Scientist: The target is a bacterial type II toxin-antitoxin system RelE/ParE family toxin.

Target sequence: MTRIALAARVADDARRLVAYLLEHDAASVQRKLAGIFQAIDALADNPLMGRAVHGGFRELVIGRDASGYLALYRYAPLDDTVYVLAIRSQREAGYLESLF

Starting minibinder: MTKKELHKKYDKLFDKLLALLLRYNFDKFEEYSKKEQKEILKILAELLKEAKKRYKQVKKVKIENKEDIEYRKLAGFMAKYLKKRYEKAKKIS

In silico complex, binder last:
Amino acid sequence: MTRIALAARVADDARRLVAYLLEHDAASVQRKLAGIFQAIDALADNPLMGRAVHGGFRELVIGRDASGYLALYRYAPLDDTVYVLAIRSQREAGYLESLF
Amino acid sequence: MTKKELHKKYDKLFDKLLALLLRYNFDKFEEYSKKEQKEILKILAELLKEAKKRYKQVKKVKIENKEDIEYRKLAGFMAKYLKKRYEKAKKIS
């Protein structure tokens, strides 16, 4: 089974996303946080599920609409590992180019 | 305690909340064993106690910048969230 590795910044990203939810939608914090990591875990079964983006990275869309999330990752076939580099809300998607 | 030290302790509290949210699904609280329910309640009570303490401390900080405002807001929201989760879980257990 393909391994999932999370970059250190992903913890900071999760903190930022939960902080937003505690302010604006506290009732959904558990569900949305769990949904993000469940979607990331699914990459172990389908590492190429996310759409290809510049620089050899991929972007996984999580959720159904503007309240959804994005995970930036790459798949390394030689060590059969998905490296998750960042997570963001879809509201923040306009800033993804700064990750390059 | 300095403002910087208070913010650092708040960040560690937030990390504990994140770990708890990832380890346990509170919407399925009734499905956990009695041992696990006691553990979850103990952790929630400890986090709630600390969150109330940190919120009282943060409210006393002189607001000097945008970061201070954000810590004060988030401290209040966190305490409110933990109180709600603790009370709901205690009712069930």

Colleague: All structures and changes in binding here are predictions, not measurements.

Scientist: What does Phe14Gly do to the binder?

Colleague: Phe14 rests against the target's Arg15, Val18, Ala19 and Leu22. Predicted binding is far weaker with glycine, so the start remains our working design. The mutant has no reliable placement, probably because glycine removes nonpolar contact and loosens the binder's first helix.

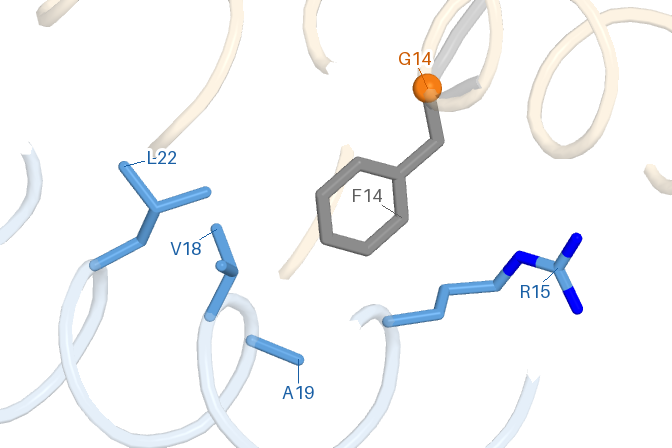
Phe14Gly overlaid on the earlier pose, with the old residue gray, the new one orange, and target Arg15, Val18, Ala19 and Leu22 blue. Only one of the repeated predictions is pictured each time, with dashes for its possible hydrogen bonds; a bond that most other predictions lack is treated as absent in the text.

Scientist: And Phe14Tyr, at that same patch?

Colleague: Predicted binding is about the same, and we keep phenylalanine. Tyrosine touches the same target residues, suggesting that its added hydroxyl matters little.

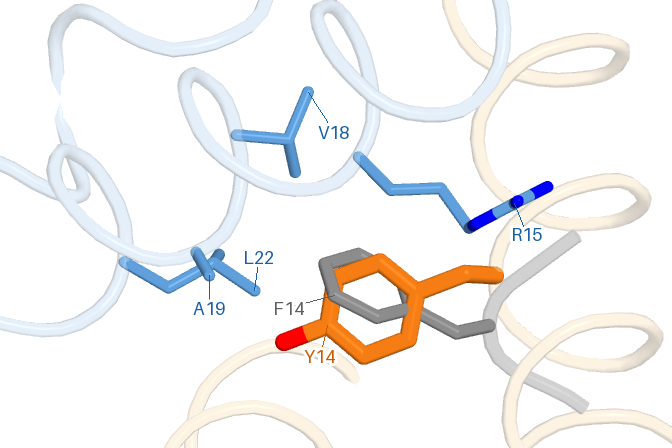
Phe14Tyr beside target Arg15, Val18, Ala19 and Leu22.

Scientist: What about Tyr81His, in the binder's third helix?

Colleague: Tyr81 lies against target Leu22. Histidine is predicted to impair binding severely. No dependable bound arrangement emerges; a smaller, more polar ring may cover that leucine poorly.

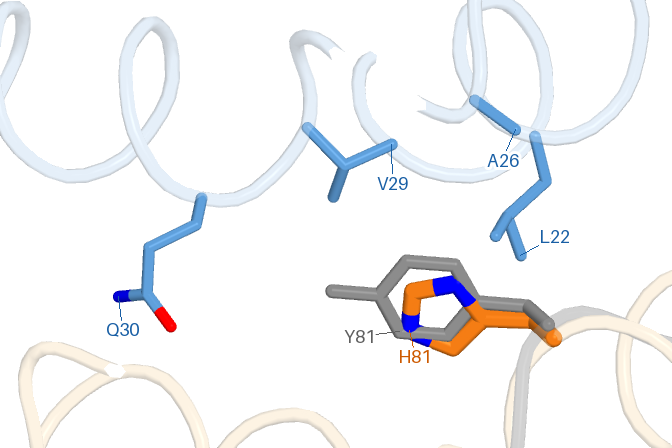
Tyr81His overlaid on the earlier pose, near target Leu22, Ala26, Val29 and Gln30.

Scientist: Asp15, in the binder's first helix, forms a salt bridge with target Arg15. How does Asp15Tyr fare?

Colleague: It is expected to reduce affinity sharply. The mutant cannot be placed with confidence, and losing the charge that pairs with arginine is a plausible cause.

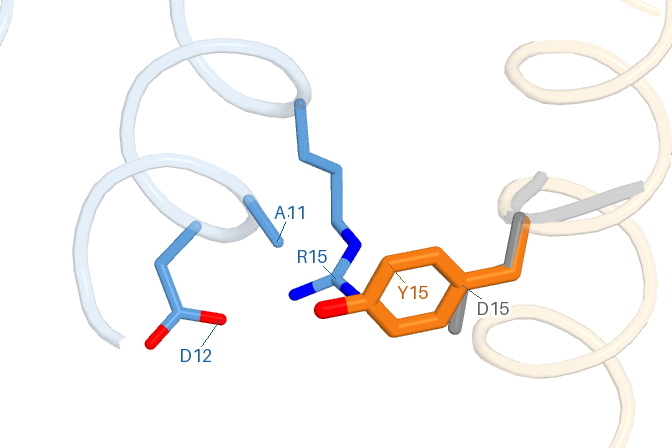
Asp15Tyr overlaid on the earlier pose, near target Ala11, Asp12 and Arg15.

Scientist: And Leu21Gln, further along that helix?

Colleague: Leu21 touches target Gln30 and Leu33, with a backbone hydrogen bond to Gln30. The modelled interaction gets much weaker, leaving the binder's placement uncertain. Glutamine keeps the same backbone, so its polar side chain is the likelier problem.

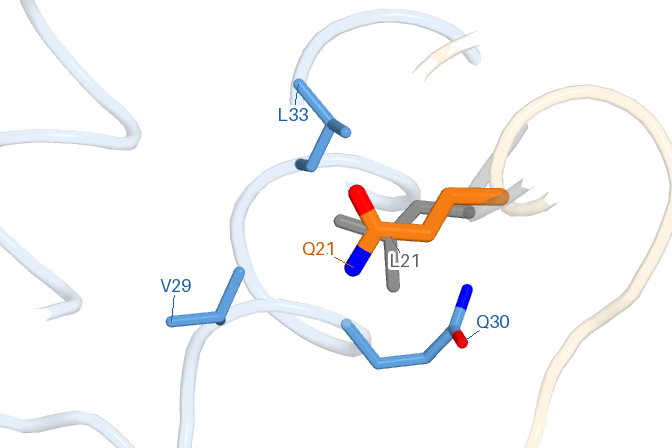
Leu21Gln overlaid on the earlier pose, near target Val29, Gln30 and Leu33.

Scientist: What happens with Phe14Val, replacing the ring that spans target Arg15, Val18, Ala19 and Leu22?

Colleague: Predicted binding is far stronger, and this becomes the working design. Valine touches only Arg15 and Val18, and some contacts elsewhere disappear, so the contacts do not explain the gain. Perhaps a compact nonpolar group fits more easily than either ring while filling space that glycine leaves empty.

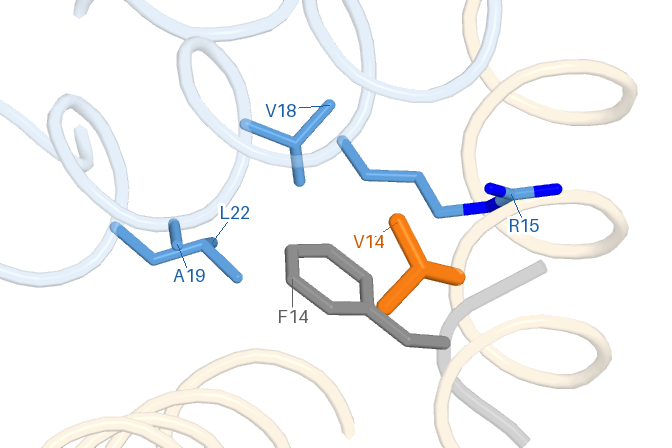
Phe14Val beside target Arg15, Val18, Ala19 and Leu22.

Scientist: Binder Phe26 sits in a loop and makes a backbone hydrogen bond to target Gln30. What about Phe26Leu?

Colleague: It is predicted to be harmless, with no advantage worth carrying forward. The hydrogen bond persists, consistent with a contact that needs no aromatic ring, and binder Asn25 and Asp27 now touch Gln30 too.

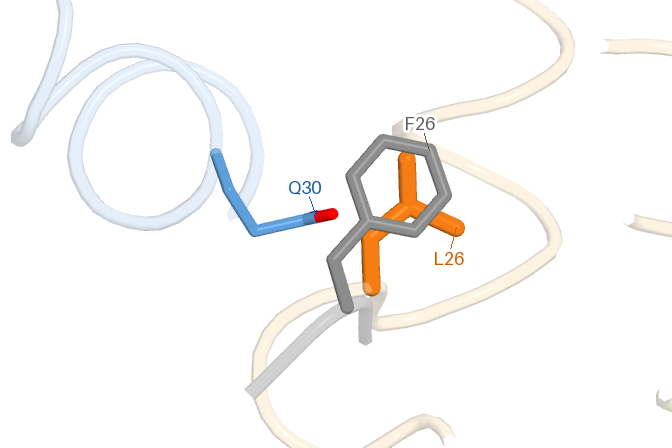
Phe26Leu beside target Gln30.

Scientist: How about Lys73Glu, in the third helix?

Colleague: Lys73 forms a salt bridge with target Glu23. Reversing its charge is predicted to be very harmful. The new glutamate sits near Glu23, so repulsion probably replaces attraction.

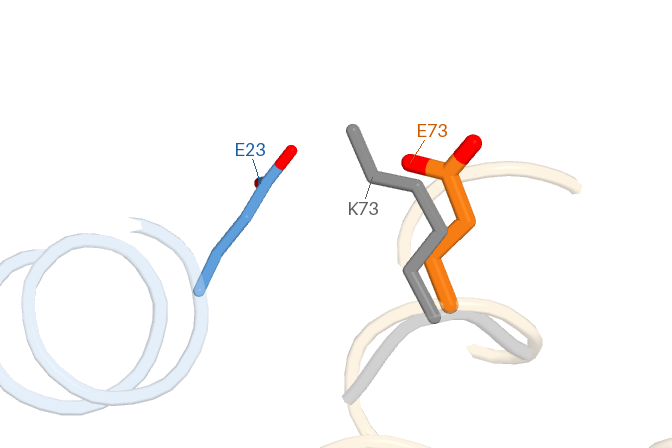
Lys73Glu beside target Glu23.

Scientist: And Asp15Gln, at the salt bridge to target Arg15?

Colleague: Predicted binding is much weaker. Glutamine only grazes target Ala11. Binder Asp11 pairs with Arg15 instead, but apparently cannot substitute for a negative charge at position 15.

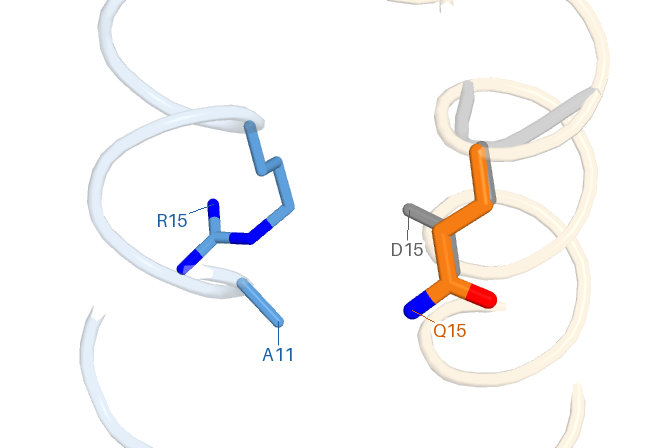
Asp15Gln beside target Ala11 and Arg15.

Scientist: In the working design, Tyr81 contacts target Leu22 and Val29. What does Tyr81Met do?

Colleague: It is expected to reduce affinity greatly. The binder adopts a different pose, with methionine against target Phe100. Together with the histidine result, this suggests that tyrosine's large ring helps hold the original arrangement.

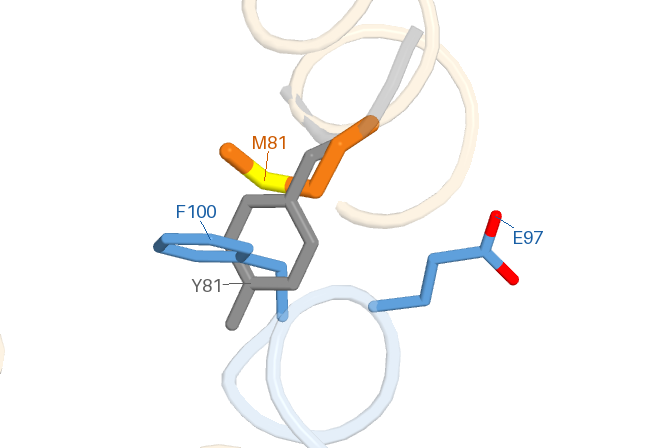
Tyr81Met near target Glu97 and Phe100, with the old binder overlaid on the new pose.

Scientist: What if Lys73Ile replaces the partner of target Glu23?

Colleague: The modelled interaction gets far weaker, and no trustworthy pose results. Isoleucine adds no negative charge, so losing the salt bridge may be costly even without repulsion.

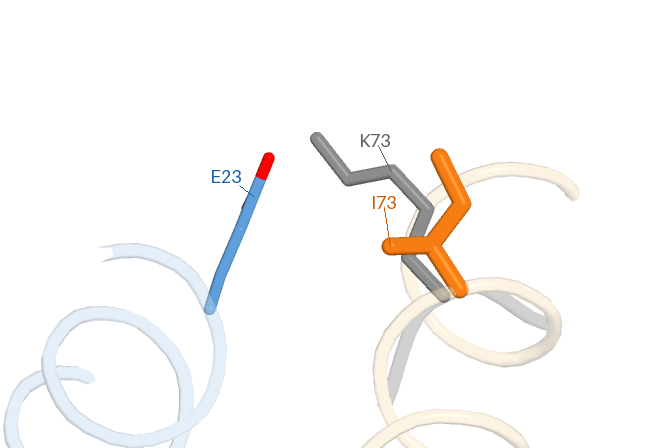
Lys73Ile overlaid on the earlier pose, near target Glu23.

Scientist: And Met78Val, in the same helix?

Colleague: Met78 leans on target Leu22. Valine is predicted to impair binding, so methionine stays. The shorter side chain scarcely reaches Leu22, a loss that seems to outweigh binder Leu21 regaining contact with target Leu33.

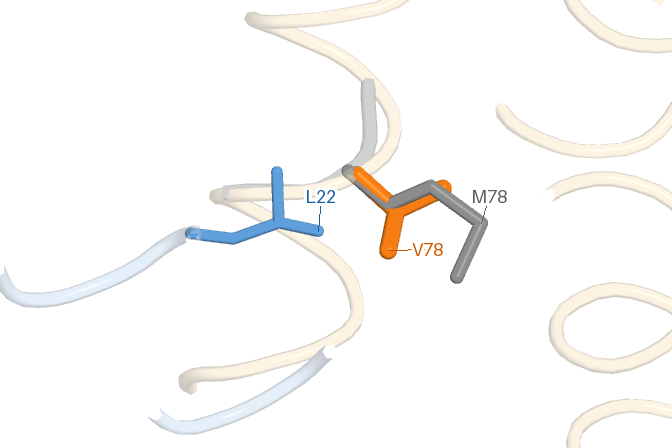
Met78Val beside target Leu22.

Scientist: How does Asp15Phe compare with the aspartate that pairs with target Arg15?

Colleague: It is predicted to be very harmful. The ring meets target Ala11 and Ala14, and binder Asp11 again takes over the salt bridge. The added nonpolar contact apparently cannot make up for the original charge pair.

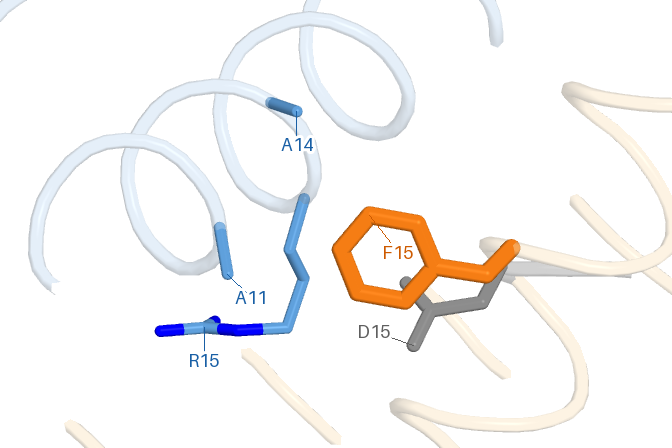
Asp15Phe beside target Ala11, Ala14 and Arg15.

Scientist: What about Leu18Ile, in the first helix?

Colleague: Leu18 currently touches target Leu33 and Phe37. The mutation is expected to enhance affinity, and joins Phe14Val in the working design. Isoleucine keeps Leu33 and trades Phe37 for target Ala14, Arg15 and Val18, while binder Leu21 gains target Val29 and Leu33. Branching nearer the backbone probably suits this surface between the target's helical segments.

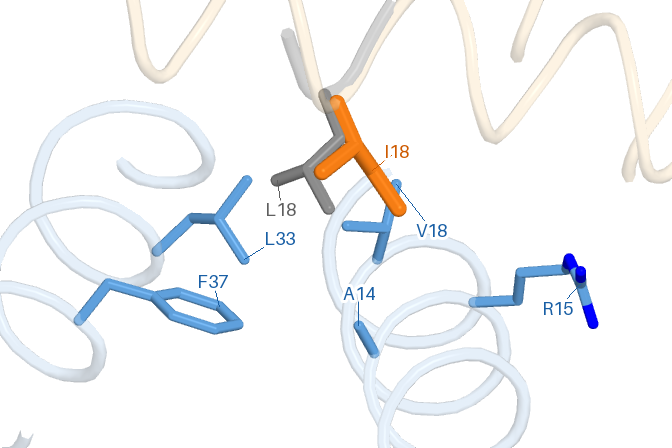
Leu18Ile beside target Ala14, Arg15, Val18, Leu33 and Phe37.

Scientist: Binder Lys73 still pairs with target Glu23. What does Lys73Leu give?

Colleague: Predicted binding is far weaker. Leucine hardly reaches Glu23. Since leucine is generally comfortable in helices, the missing positive charge is the likely thread linking it with the glutamate and isoleucine mutants.

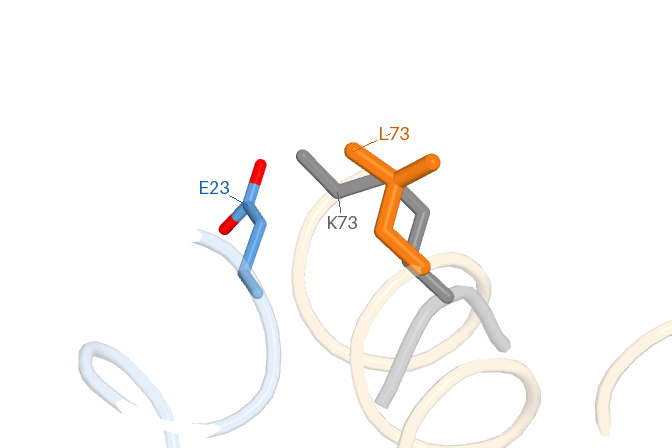
Lys73Leu beside target Glu23.

Scientist: And Lys66Glu, earlier in the third helix?

Colleague: Lys66 has no consistent contact with the target. Predicted binding is essentially unchanged, and lysine stays. Glutamate finds no lasting partner either, which probably explains why this charge reversal is tolerated.

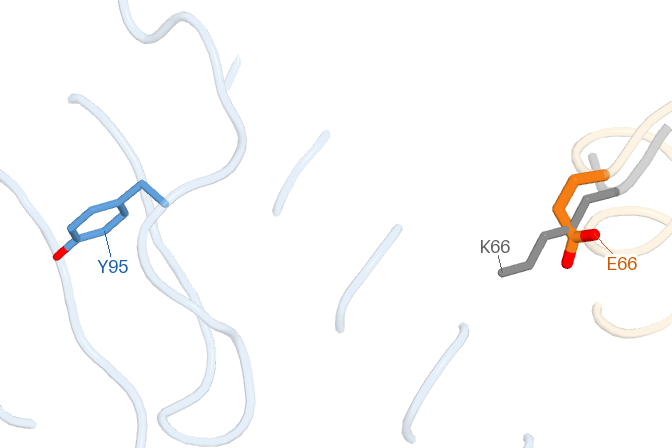
Lys66Glu with target Tyr95.

Scientist: What about Ile18Thr, where the binder touches target Ala14, Arg15, Val18 and Leu33?

Colleague: The modelled interaction gets weaker, so we keep isoleucine. Threonine retains Val18 and Leu33 but loses Ala14 and Arg15. It branches as isoleucine does, suggesting that nonpolar bulk matters alongside shape.

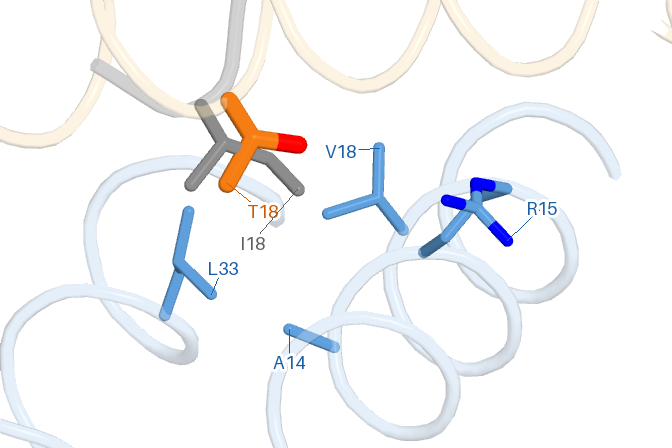
Ile18Thr beside target Ala14, Arg15, Val18 and Leu33.

Scientist: Asp11, in the binder's first helix, lies against target Arg15. How does Asp11Lys fare?

Colleague: Expected affinity stays about level, and the working design is unchanged. Lysine touches target Arg15 and Phe100, and binder Leu22 gains target Ala34. The added contacts may offset having a positive charge near the arginine.

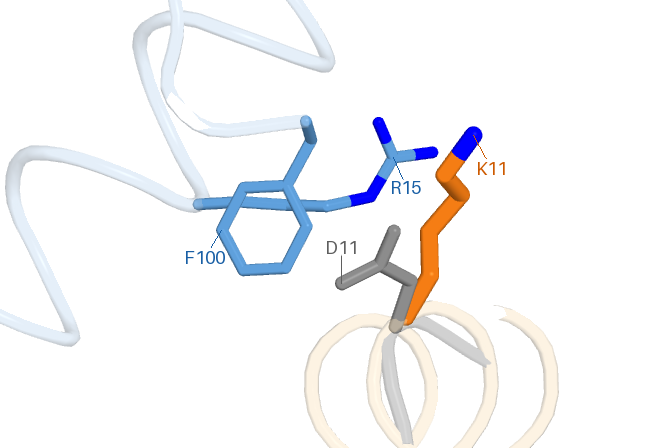
Asp11Lys beside target Arg15 and Phe100.

Scientist: And Leu74Tyr, where the binder's third helix meets target Ala19?

Colleague: It is predicted to be harmless but no real help, so leucine stays. Tyrosine also touches Ala19, which suggests there is room for a ring but little for it to gain.

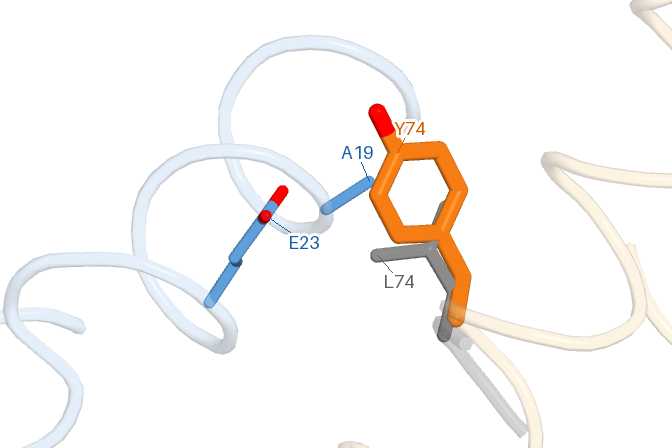
Leu74Tyr beside target Ala19 and Glu23.

Scientist: Which design comes out best overall?

Colleague: The one carrying Phe14Val and Leu18Ile. Its predicted binding is far stronger than the start's, and its interface is modelled with confidence.

Final sequence: MTKKELHKKYDKLVDKLIALLLRYNFDKFEEYSKKEQKEILKILAELLKEAKKRYKQVKKVKIENKEDIEYRKLAGFMAKYLKKRYEKAKKIS

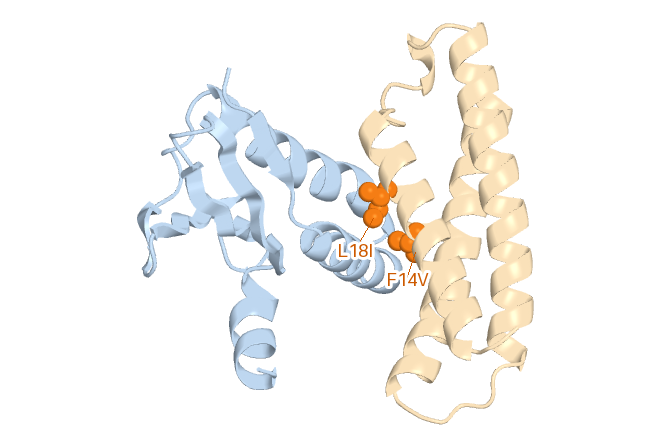
The final complex, with the target pale blue, the binder pale orange, and the Phe14Val and Leu18Ile side chains as orange spheres.

Scientist: So what does this target want from a binder?

Colleague: The predictions favor closely fitted nonpolar side chains flanked by complementary charges. On the binder's first helix, that means compact valine at 14, isoleucine at 18 against target Val18 and Leu33, and leucine at 21 against target Val29, Gln30 and Leu33. On the third, they favor the reach of Met78 and the ring of Tyr81 over target Leu22. Binder Asp15 should face target Arg15, and binder Lys73 should face target Glu23. The binder's loop meets target Gln30 through backbone hydrogen bonds, with either phenylalanine or leucine at 26.

They argue against removing the charge at binder position 15 or 73, placing glycine at 14, making 18 or 21 polar, or shrinking 78 or 81. Positions 11, 66 and 74 look more forgiving, though each is judged on a single replacement.